Mutating a minibinder against a luciferase domain-containing protein

A lone tryptophan sits in a loop of this target site, alongside helices that offer leucines, alanines and a cluster of acidic residues. The target is a luciferase domain-containing protein from Planotetraspora, possibly a single domain of it, and the binder is a helical miniprotein of 79 residues. Every verdict on binding here, like every structure, comes from computation rather than measurement.

Target sequence: MSVSGIARQSMASRVLKQLETWPECRTGTAVCGSGAGVSVGARQILHLHTGNEAELWLTVPLIERMRPALESAQQVALEPHRDWIGIRLDTEDDADLLVALFSLAIRTHDEAEPEPEMSECLAG

Starting binder: MITEKEKKERIGAVFLAILKEEYGVTDEQLEEFVEKYADEEVKEKYRRYLREGEKGLADFLIFLARKNQRKIRQKKRNN

Computed backbone of the complex, before any changes:
């Protein structure tokens, strides 16, 4: 059974394989049920959905400081008042961007108060 | 429809914003950052950045992100 569905997220799989090597990270099934998730500590902060789409948990203040750059990037999706962003992973550059933002997200969550309300990705 | 050049410039702006958030980098501090991490390959990319403006910046930032990720992996294996 060598169907193409096993390789459904080649850029997402590349990111997942890369992040699996980071000691801070644990990989698993996304809590939303769509694809893979990457956790740091007790929190799943990255979801790698089917269709080479990722969602990354940041904070609203960080998103607002970065908004001019984030809005200009075509692969990035923002929602008003949401602390998750979407990133479409079409190219290796997109994957590298996601990894860089993920590294920033780790630091941001270490400095921020833990979210008292569960903040969920758009799919969850 | 945006061009490949425009797409690269826009993604470079996000990488620059990441550097500012993570390291507080100014233009002056970017040169110091290159000095700390530069092998000859990095220095040549930085000089290209200075010559090529926004396109060079995007290429340089993407190169740094890839190189930094390799360094993190290699360090953890050696521990």
């Amino acid at each position: 059974m060598s169907v193409s569905g096993i390789a459904r997220q080649s850029m997402a799989s590349r990111v997942l394989k890369q992040l699996e090597t980071w000691p801070e990270c644990r990989t698993g099934t996304a809590v939303c049920g769509s694809g893979a998730g990457v956790s740091v500590g007790a929190r799943q902060i990255l979801h790698l959905h089917t269709g080479n789409e990722a969602e990354l948990w940041l904070t609203v203040p960080l998103i607002e400081r970065m908004r001019p750059a984030l809005e200009s990037a075509q692969q990035v999706a923002l929602e008003p008042h949401r602390d998750w962003i979407g990133i479409r992973l079409d190219t290796e550059d997109d994957a590298d961007l996601l990894v860089a933002l993920f590294s920033l997200a780790i630091r941001t969550h270490d400095e921020a108060e833990p979210e008292p309300e569960m903040s969920e990705c758009l799919a969850g | 429809m945006i061009t490949e050049k425009e797409k690269k410039e826009r993604i470079g702006a996000v990488f620059l914003a990441i550097l500012k958030e993570e390291y507080g980098v100014t233009d002056e501090q970017l040169e110091e950052f290159v000095e700390k991490y530069a092998d000859e390959e990095v220095k040549e990319k930085y000089r290209r950045y200075l010559r090529e403006g926004e396109k060079g910046l995007a290429d340089f930032l993407i190169f740094l992100a890839r190189k930094n990720q390799r360094k993190i992996r290699q360090k953890k294996r050696n521990n």

In the starting model, the binder's first helix lays Ile11, Val14, Phe15 and Ile18 along a nonpolar strip that includes target Leu97, Ala100 and Leu104. Its fourth helix brings Arg66 to target Asp93 and Asp96. All mutations are in the binder, and each mutant is made from and compared with the reference, meaning the best design so far.

What happens on mutating phenylalanine 15 to leucine and arginine 73 to tyrosine?

Result: The pair is expected to enhance affinity greatly, and this mutant becomes the reference. In the fourth helix, Arg73 only grazes target Thr21, whereas tyrosine rests against target Trp22, a plausible aromatic pairing. The smaller Leu15 keeps target Leu97 but gives up Asp96 and Ala100, and binder Lys7 gains a salt bridge to target Asp94. This comparison cannot divide the credit between the mutations.

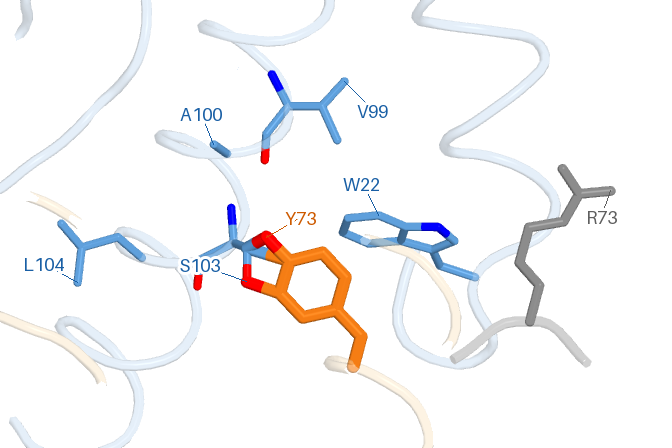
Arginine 73 to tyrosine near target Trp22 and Ala100, with the old binder laid onto the new pose, the old side chain gray, the new one orange and target residues blue. In every panel, a dashed line is a polar contact in that particular model; the description keeps to bonds found in a majority of the models.

What about alanine 17 to glutamine with tyrosine 73 to tryptophan?

Result: This mutant ranks far worse. No reliable complex is predicted. In the reference, Ala17 of the first helix lightly brushes target Met66 and Ala69, while Tyr73 meets target Trp22. Both replacements are larger, so either might crowd the interface.

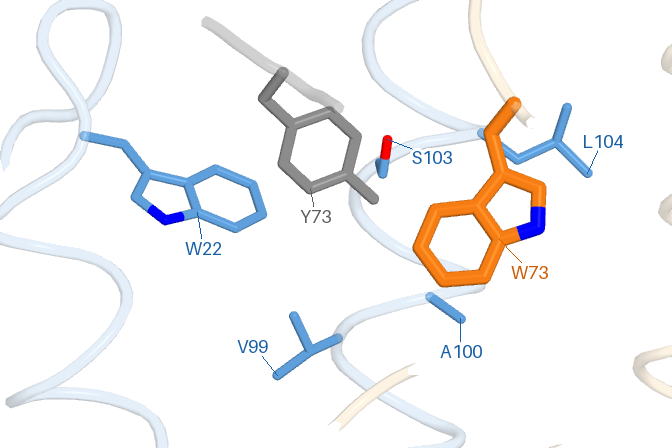
Tyrosine 73 to tryptophan, laid onto the reference pose, near target Trp22 and Val99.

How does lysine 7 to serine fare?

Result: It is expected to hurt badly. Lys7, in the first helix, pairs with the negative charge of target Asp94, and a short, neutral serine cannot form that salt bridge. The binder's placement becomes uncertain, suggesting that the charge pair helps hold the helix in position.

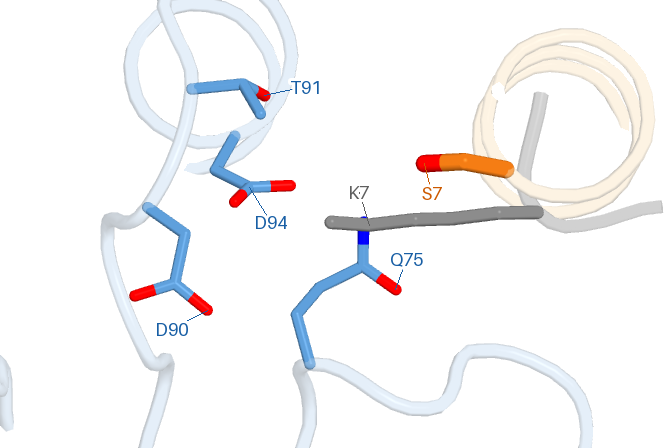
Lysine 7 to serine, with target Gln75, Asp90, Thr91 and Asp94.

What follows from lysine 8 to arginine plus isoleucine 62 to lysine?

Result: A large drop in affinity is predicted. The mutant has no convincing docked arrangement. Both original residues face target Asp93, Lys8 only faintly and Ile62 in close contact from the fourth helix. An acidic neighbour evidently does not guarantee that added positive charge helps, though either mutation could be responsible.

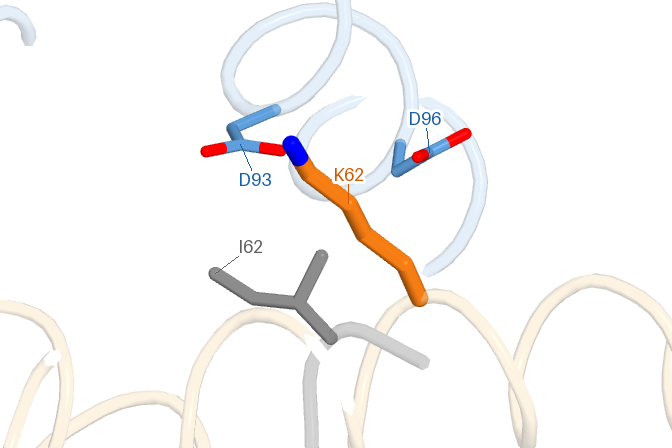
Isoleucine 62 to lysine, laid onto the reference pose, beside target Asp93 and Asp96.

What does isoleucine 18 to threonine do?

Result: The mutant ranks much worse. Ile18 nestles among target Ala100, Leu101 and Leu104. Threonine is similarly branched but smaller and polar, so it probably covers this greasy patch poorly, and the model no longer places the binder with any certainty.

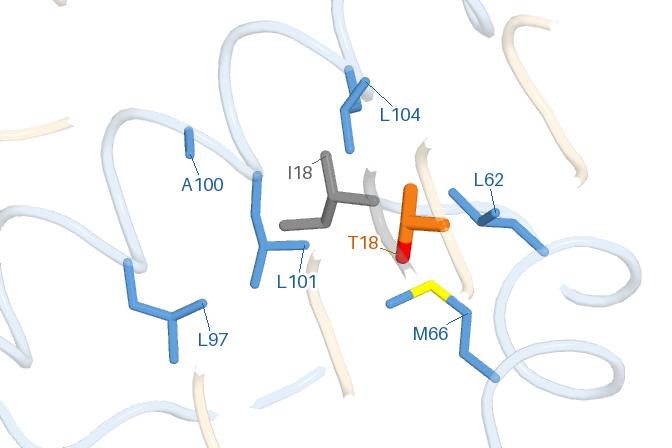
Isoleucine 18 to threonine among target Met66, Ala100, Leu101 and Leu104.

And tyrosine 73 to threonine?

Result: This mutation is expected to reduce affinity. Threonine still lies against target Trp22 and even adds a hydrogen bond to it. The likely explanation is that the new bond does not repay the loss of tyrosine's broad ring surface.

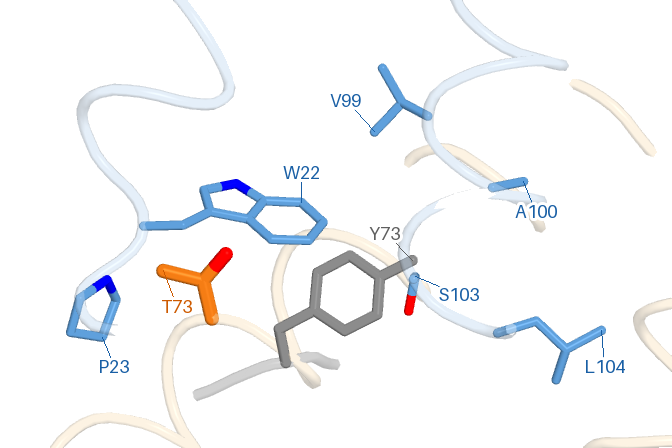
Tyrosine 73 to threonine, with target Trp22, Pro23 and Val99.

How does tyrosine 73 to arginine compare?

Result: It ranks far worse than the reference. Restoring the starting residue removes the ring that meets target Trp22 and leaves no dependable binding mode. Because Leu15 stays, this isolates position 73: tyrosine matters greatly in this background, and the leucine alone does not sustain the earlier gain.

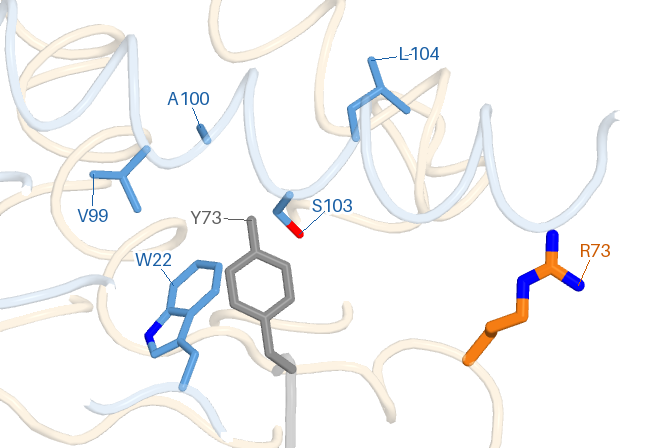
Tyrosine 73 to arginine, laid onto the reference pose, near target Trp22 and Ser103.

What is the effect of isoleucine 2 to serine?

Result: The change is expected to hurt. Ile2, in the loop before the first helix, leans on target Gln74, while serine makes no lasting contact. Even near the end of the chain, a nonpolar side chain appears to supply useful packing.

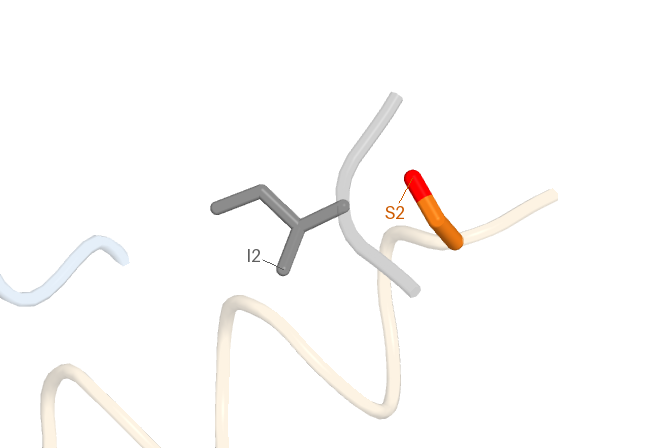
Isoleucine 2 to serine, with the old binder laid onto the new pose.

What comes of arginine 70 to tyrosine together with arginine 77 to lysine?

Result: The mutant ranks far better and becomes the reference. Arg70, in the fourth helix, only skims target Thr21 and Trp22, whereas tyrosine settles on target Ala100. Position 77, in the final loop, loses its salt bridge to target Glu24. The whole binder shifts: its Glu22 takes over from its Glu21 at target Leu62 and Arg65, and its Tyr23 hydrogen-bonds to the backbone of target Leu104. The gain may reflect this reseating, and neither mutation can claim it alone.

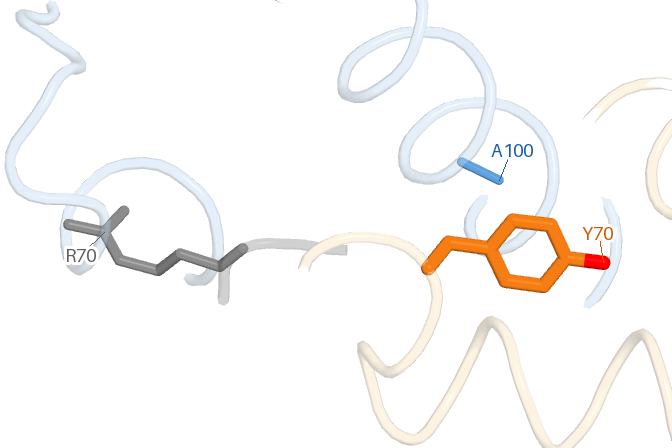
Arginine 70 to tyrosine beside target Ala100, with the old binder laid onto the new pose.

Where does arginine 66 to histidine rank?

Result: It ranks better and is carried forward. Arginine forms salt bridges with target Glu92, Asp93 and Asp96, while histidine sits against Asp96 and hydrogen-bonds to it. A compact ring may suit the space better than a long, flexible chain, but the contacts alone do not explain the gain.

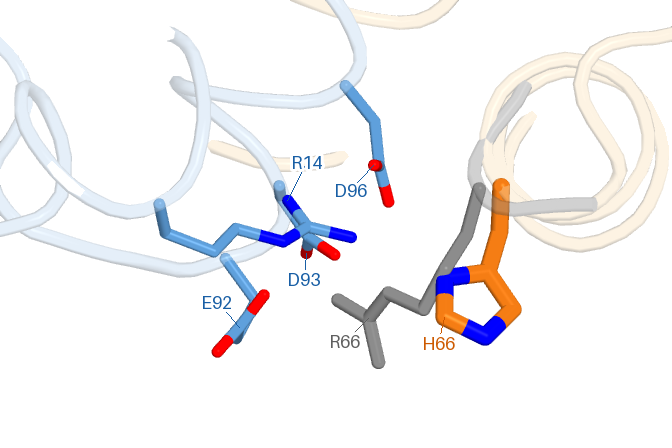
Arginine 66 to histidine, with target Arg14, Glu92, Asp93 and Asp96.

What about arginine 10 to methionine with glutamine 74 to serine?

Result: Together they are expected to reduce affinity sharply. In the reference, binder Arg10 rests on target Ser72, and binder Gln74 hydrogen-bonds to target Glu24 while touching Ser103 and Ile106. Removing a charge in the first helix and shortening a side chain in the fourth leaves no trustworthy complex, and the two effects cannot be separated.

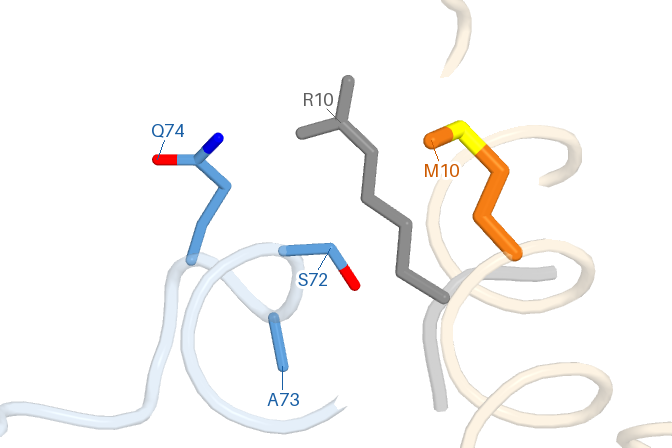
Arginine 10 to methionine, laid onto the reference pose, near target Ser72, Ala73 and Gln74.

How do lysine 7 to arginine and glutamate 22 to proline fare?

Result: This combination ranks much worse. Arg7 keeps the bridge to target Asp94 and adds a hydrogen bond to target Thr91, but approaches the like charge of target Arg88. Pro22 loses glutamate's salt bridge to target Arg65 and its packing against Leu62, Met66 and Leu104, and binder Tyr23 loses its bond to the target backbone. Proline may distort the first helix, although repulsion at position 7 could also contribute.

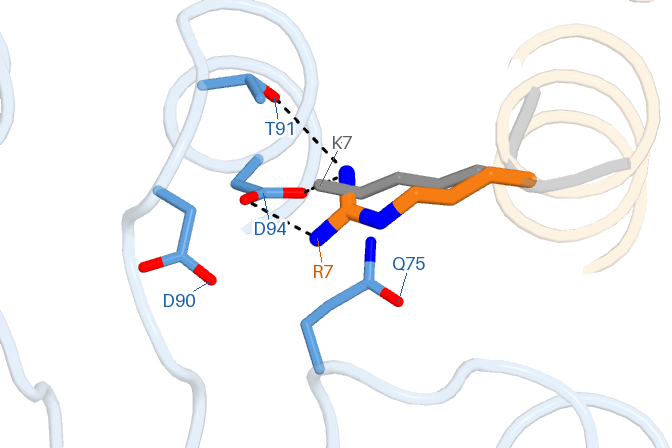
Lysine 7 to arginine, with target Asp90, Thr91 and Asp94.

What happens with alanine 13 to phenylalanine and histidine 66 to asparagine?

Result: The pair is expected to hurt severely. How the mutant would dock is unclear. Ala13, in the first helix, just reaches target Ala69, and a bulky ring might not fit there. Asparagine can form hydrogen bonds but may not reproduce histidine's fit against target Asp96. Either could account for the loss.

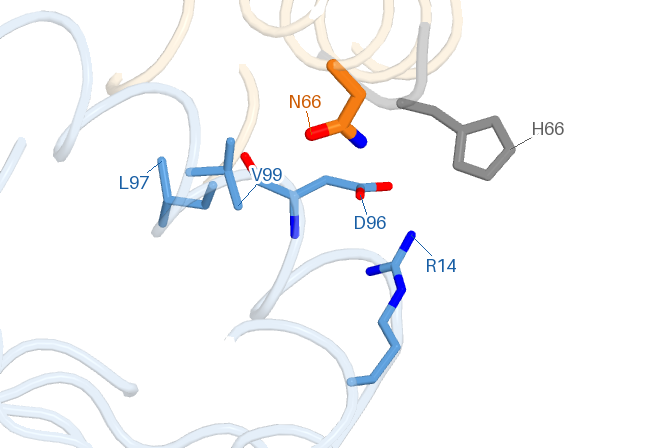
Histidine 66 to asparagine, laid onto the reference pose, near target Arg14 and Asp96.

And arginine 10 to proline with isoleucine 11 to arginine?

Result: Predicted affinity falls steeply. No credible arrangement of the complex emerges. Proline removes the side chain that meets target Ser72 and tends to break helices, while arginine puts a charge where Ile11 lies against target Leu97 and Asp93. Both are plausible causes.

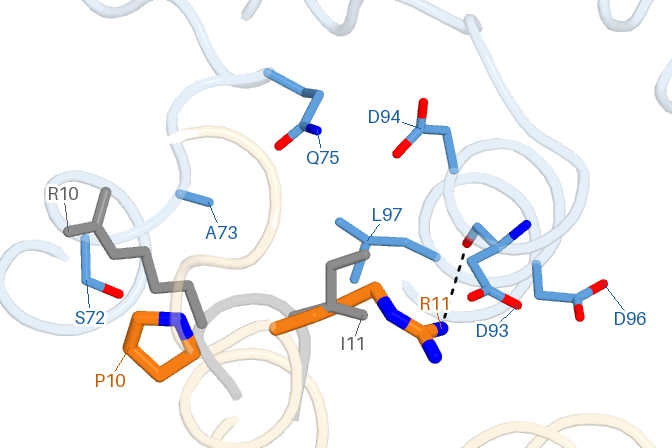
Arginine 10 to proline and isoleucine 11 to arginine, with target Ser72, Asp93 and Leu97.

What does isoleucine 11 to leucine do?

Result: It ranks far worse. Leucine matches isoleucine in size and greasiness but branches one carbon farther from the backbone, and with it the binder can no longer be placed reliably. The fit against target Asp93 and Leu97 seems to depend on exact shape.

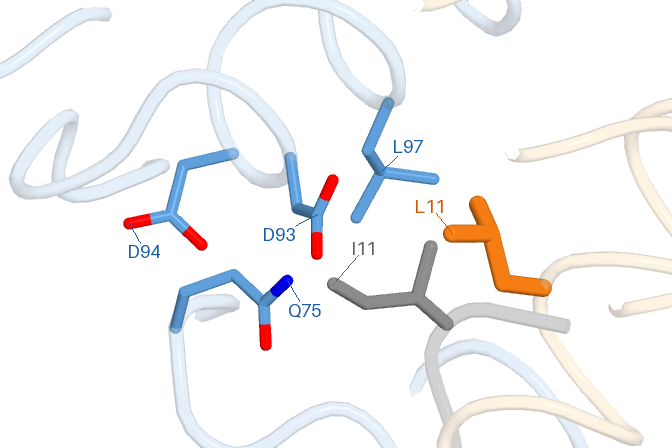
Isoleucine 11 to leucine, with target Gln75, Asp93, Asp94 and Leu97.

What is the effect of lysine 76 to phenylalanine?

Result: It is expected to help, and the mutant becomes the reference. Lys76, late in the fourth helix, has no stable partner, and phenylalanine only grazes target Arg107, so the benefit is probably indirect. Binder Glu22 gains a salt bridge and a backbone hydrogen bond with that arginine, and binder Tyr23 moves its hydrogen bond from the backbone of target Leu104 to that of Ser103. Meanwhile, binder Ala65 and Tyr70 leave target Asp96 and Ala100, respectively.

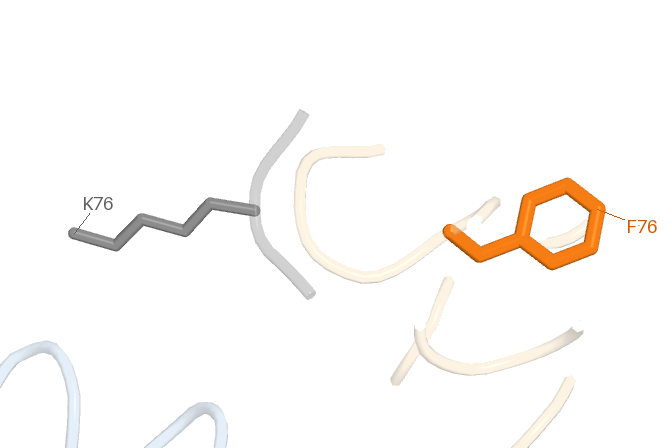
Lysine 76 to phenylalanine, with the old binder laid onto the new pose.

How does lysine 77 to alanine compare?

Result: Affinity is expected to fall. Lys77 now lies against target Arg107, a contact that alanine does not keep. Binder Glu22 loses its salt bridge to that arginine, and binder Tyr23 its bond to the backbone of target Ser103. Packing gained elsewhere, including binder Tyr70 on target Ala100, apparently does not compensate.

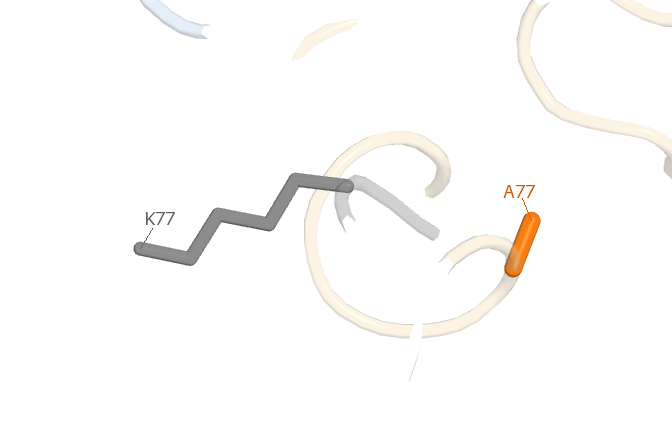
Lysine 77 to alanine, with the old binder laid onto the new pose.

The best design overall ranks far better than the start. It carries phenylalanine 15 to leucine, arginine 66 to histidine, arginine 70 to tyrosine, arginine 73 to tyrosine, lysine 76 to phenylalanine and arginine 77 to lysine. In its confidently predicted interface, the new tyrosines have changed partners: Tyr70 now meets target Trp22, Pro23 and Glu24, while Tyr73 lies on target Ser103, Ile106 and Arg107.

Final binder: MITEKEKKERIGAVLLAILKEEYGVTDEQLEEFVEKYADEEVKEKYRRYLREGEKGLADFLIFLAHKNQYKIYQKFKNN

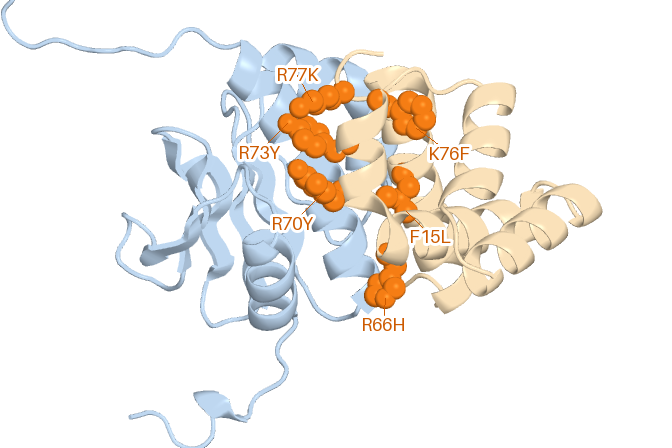
The whole final complex, with the target pale blue, the binder pale orange and side chains that differ from the start as orange spheres.

What does this target want from a binder?

The predictions favor a nonpolar face on the first helix, with Ile11, Val14, Leu15 and Ile18 covering the target strip around Leu97 and Leu104. Isoleucine is preferred over the alternatives tried at 11 and 18. Complementary charges flank that face, binder Lys7 at target Asp94 and binder Glu22 at target Arg65 and Arg107, while binder Ile2 and Tyr23 extend the contact at either end.

On the fourth helix and beyond, they favor histidine at 66 against target Asp96, tyrosine at 73, phenylalanine at 76 and lysine's long side chain at 77. Tyrosine at 70 covers the target's tryptophan loop, though its contribution is never isolated.

They disfavor small polar residues at binder positions 2, 7 and 18, leucine at 11, and threonine or arginine at 73. Prolines in the first helix, extra bulk at 13 or 17 and lysine at 62 also look risky, but that evidence comes only from paired mutations.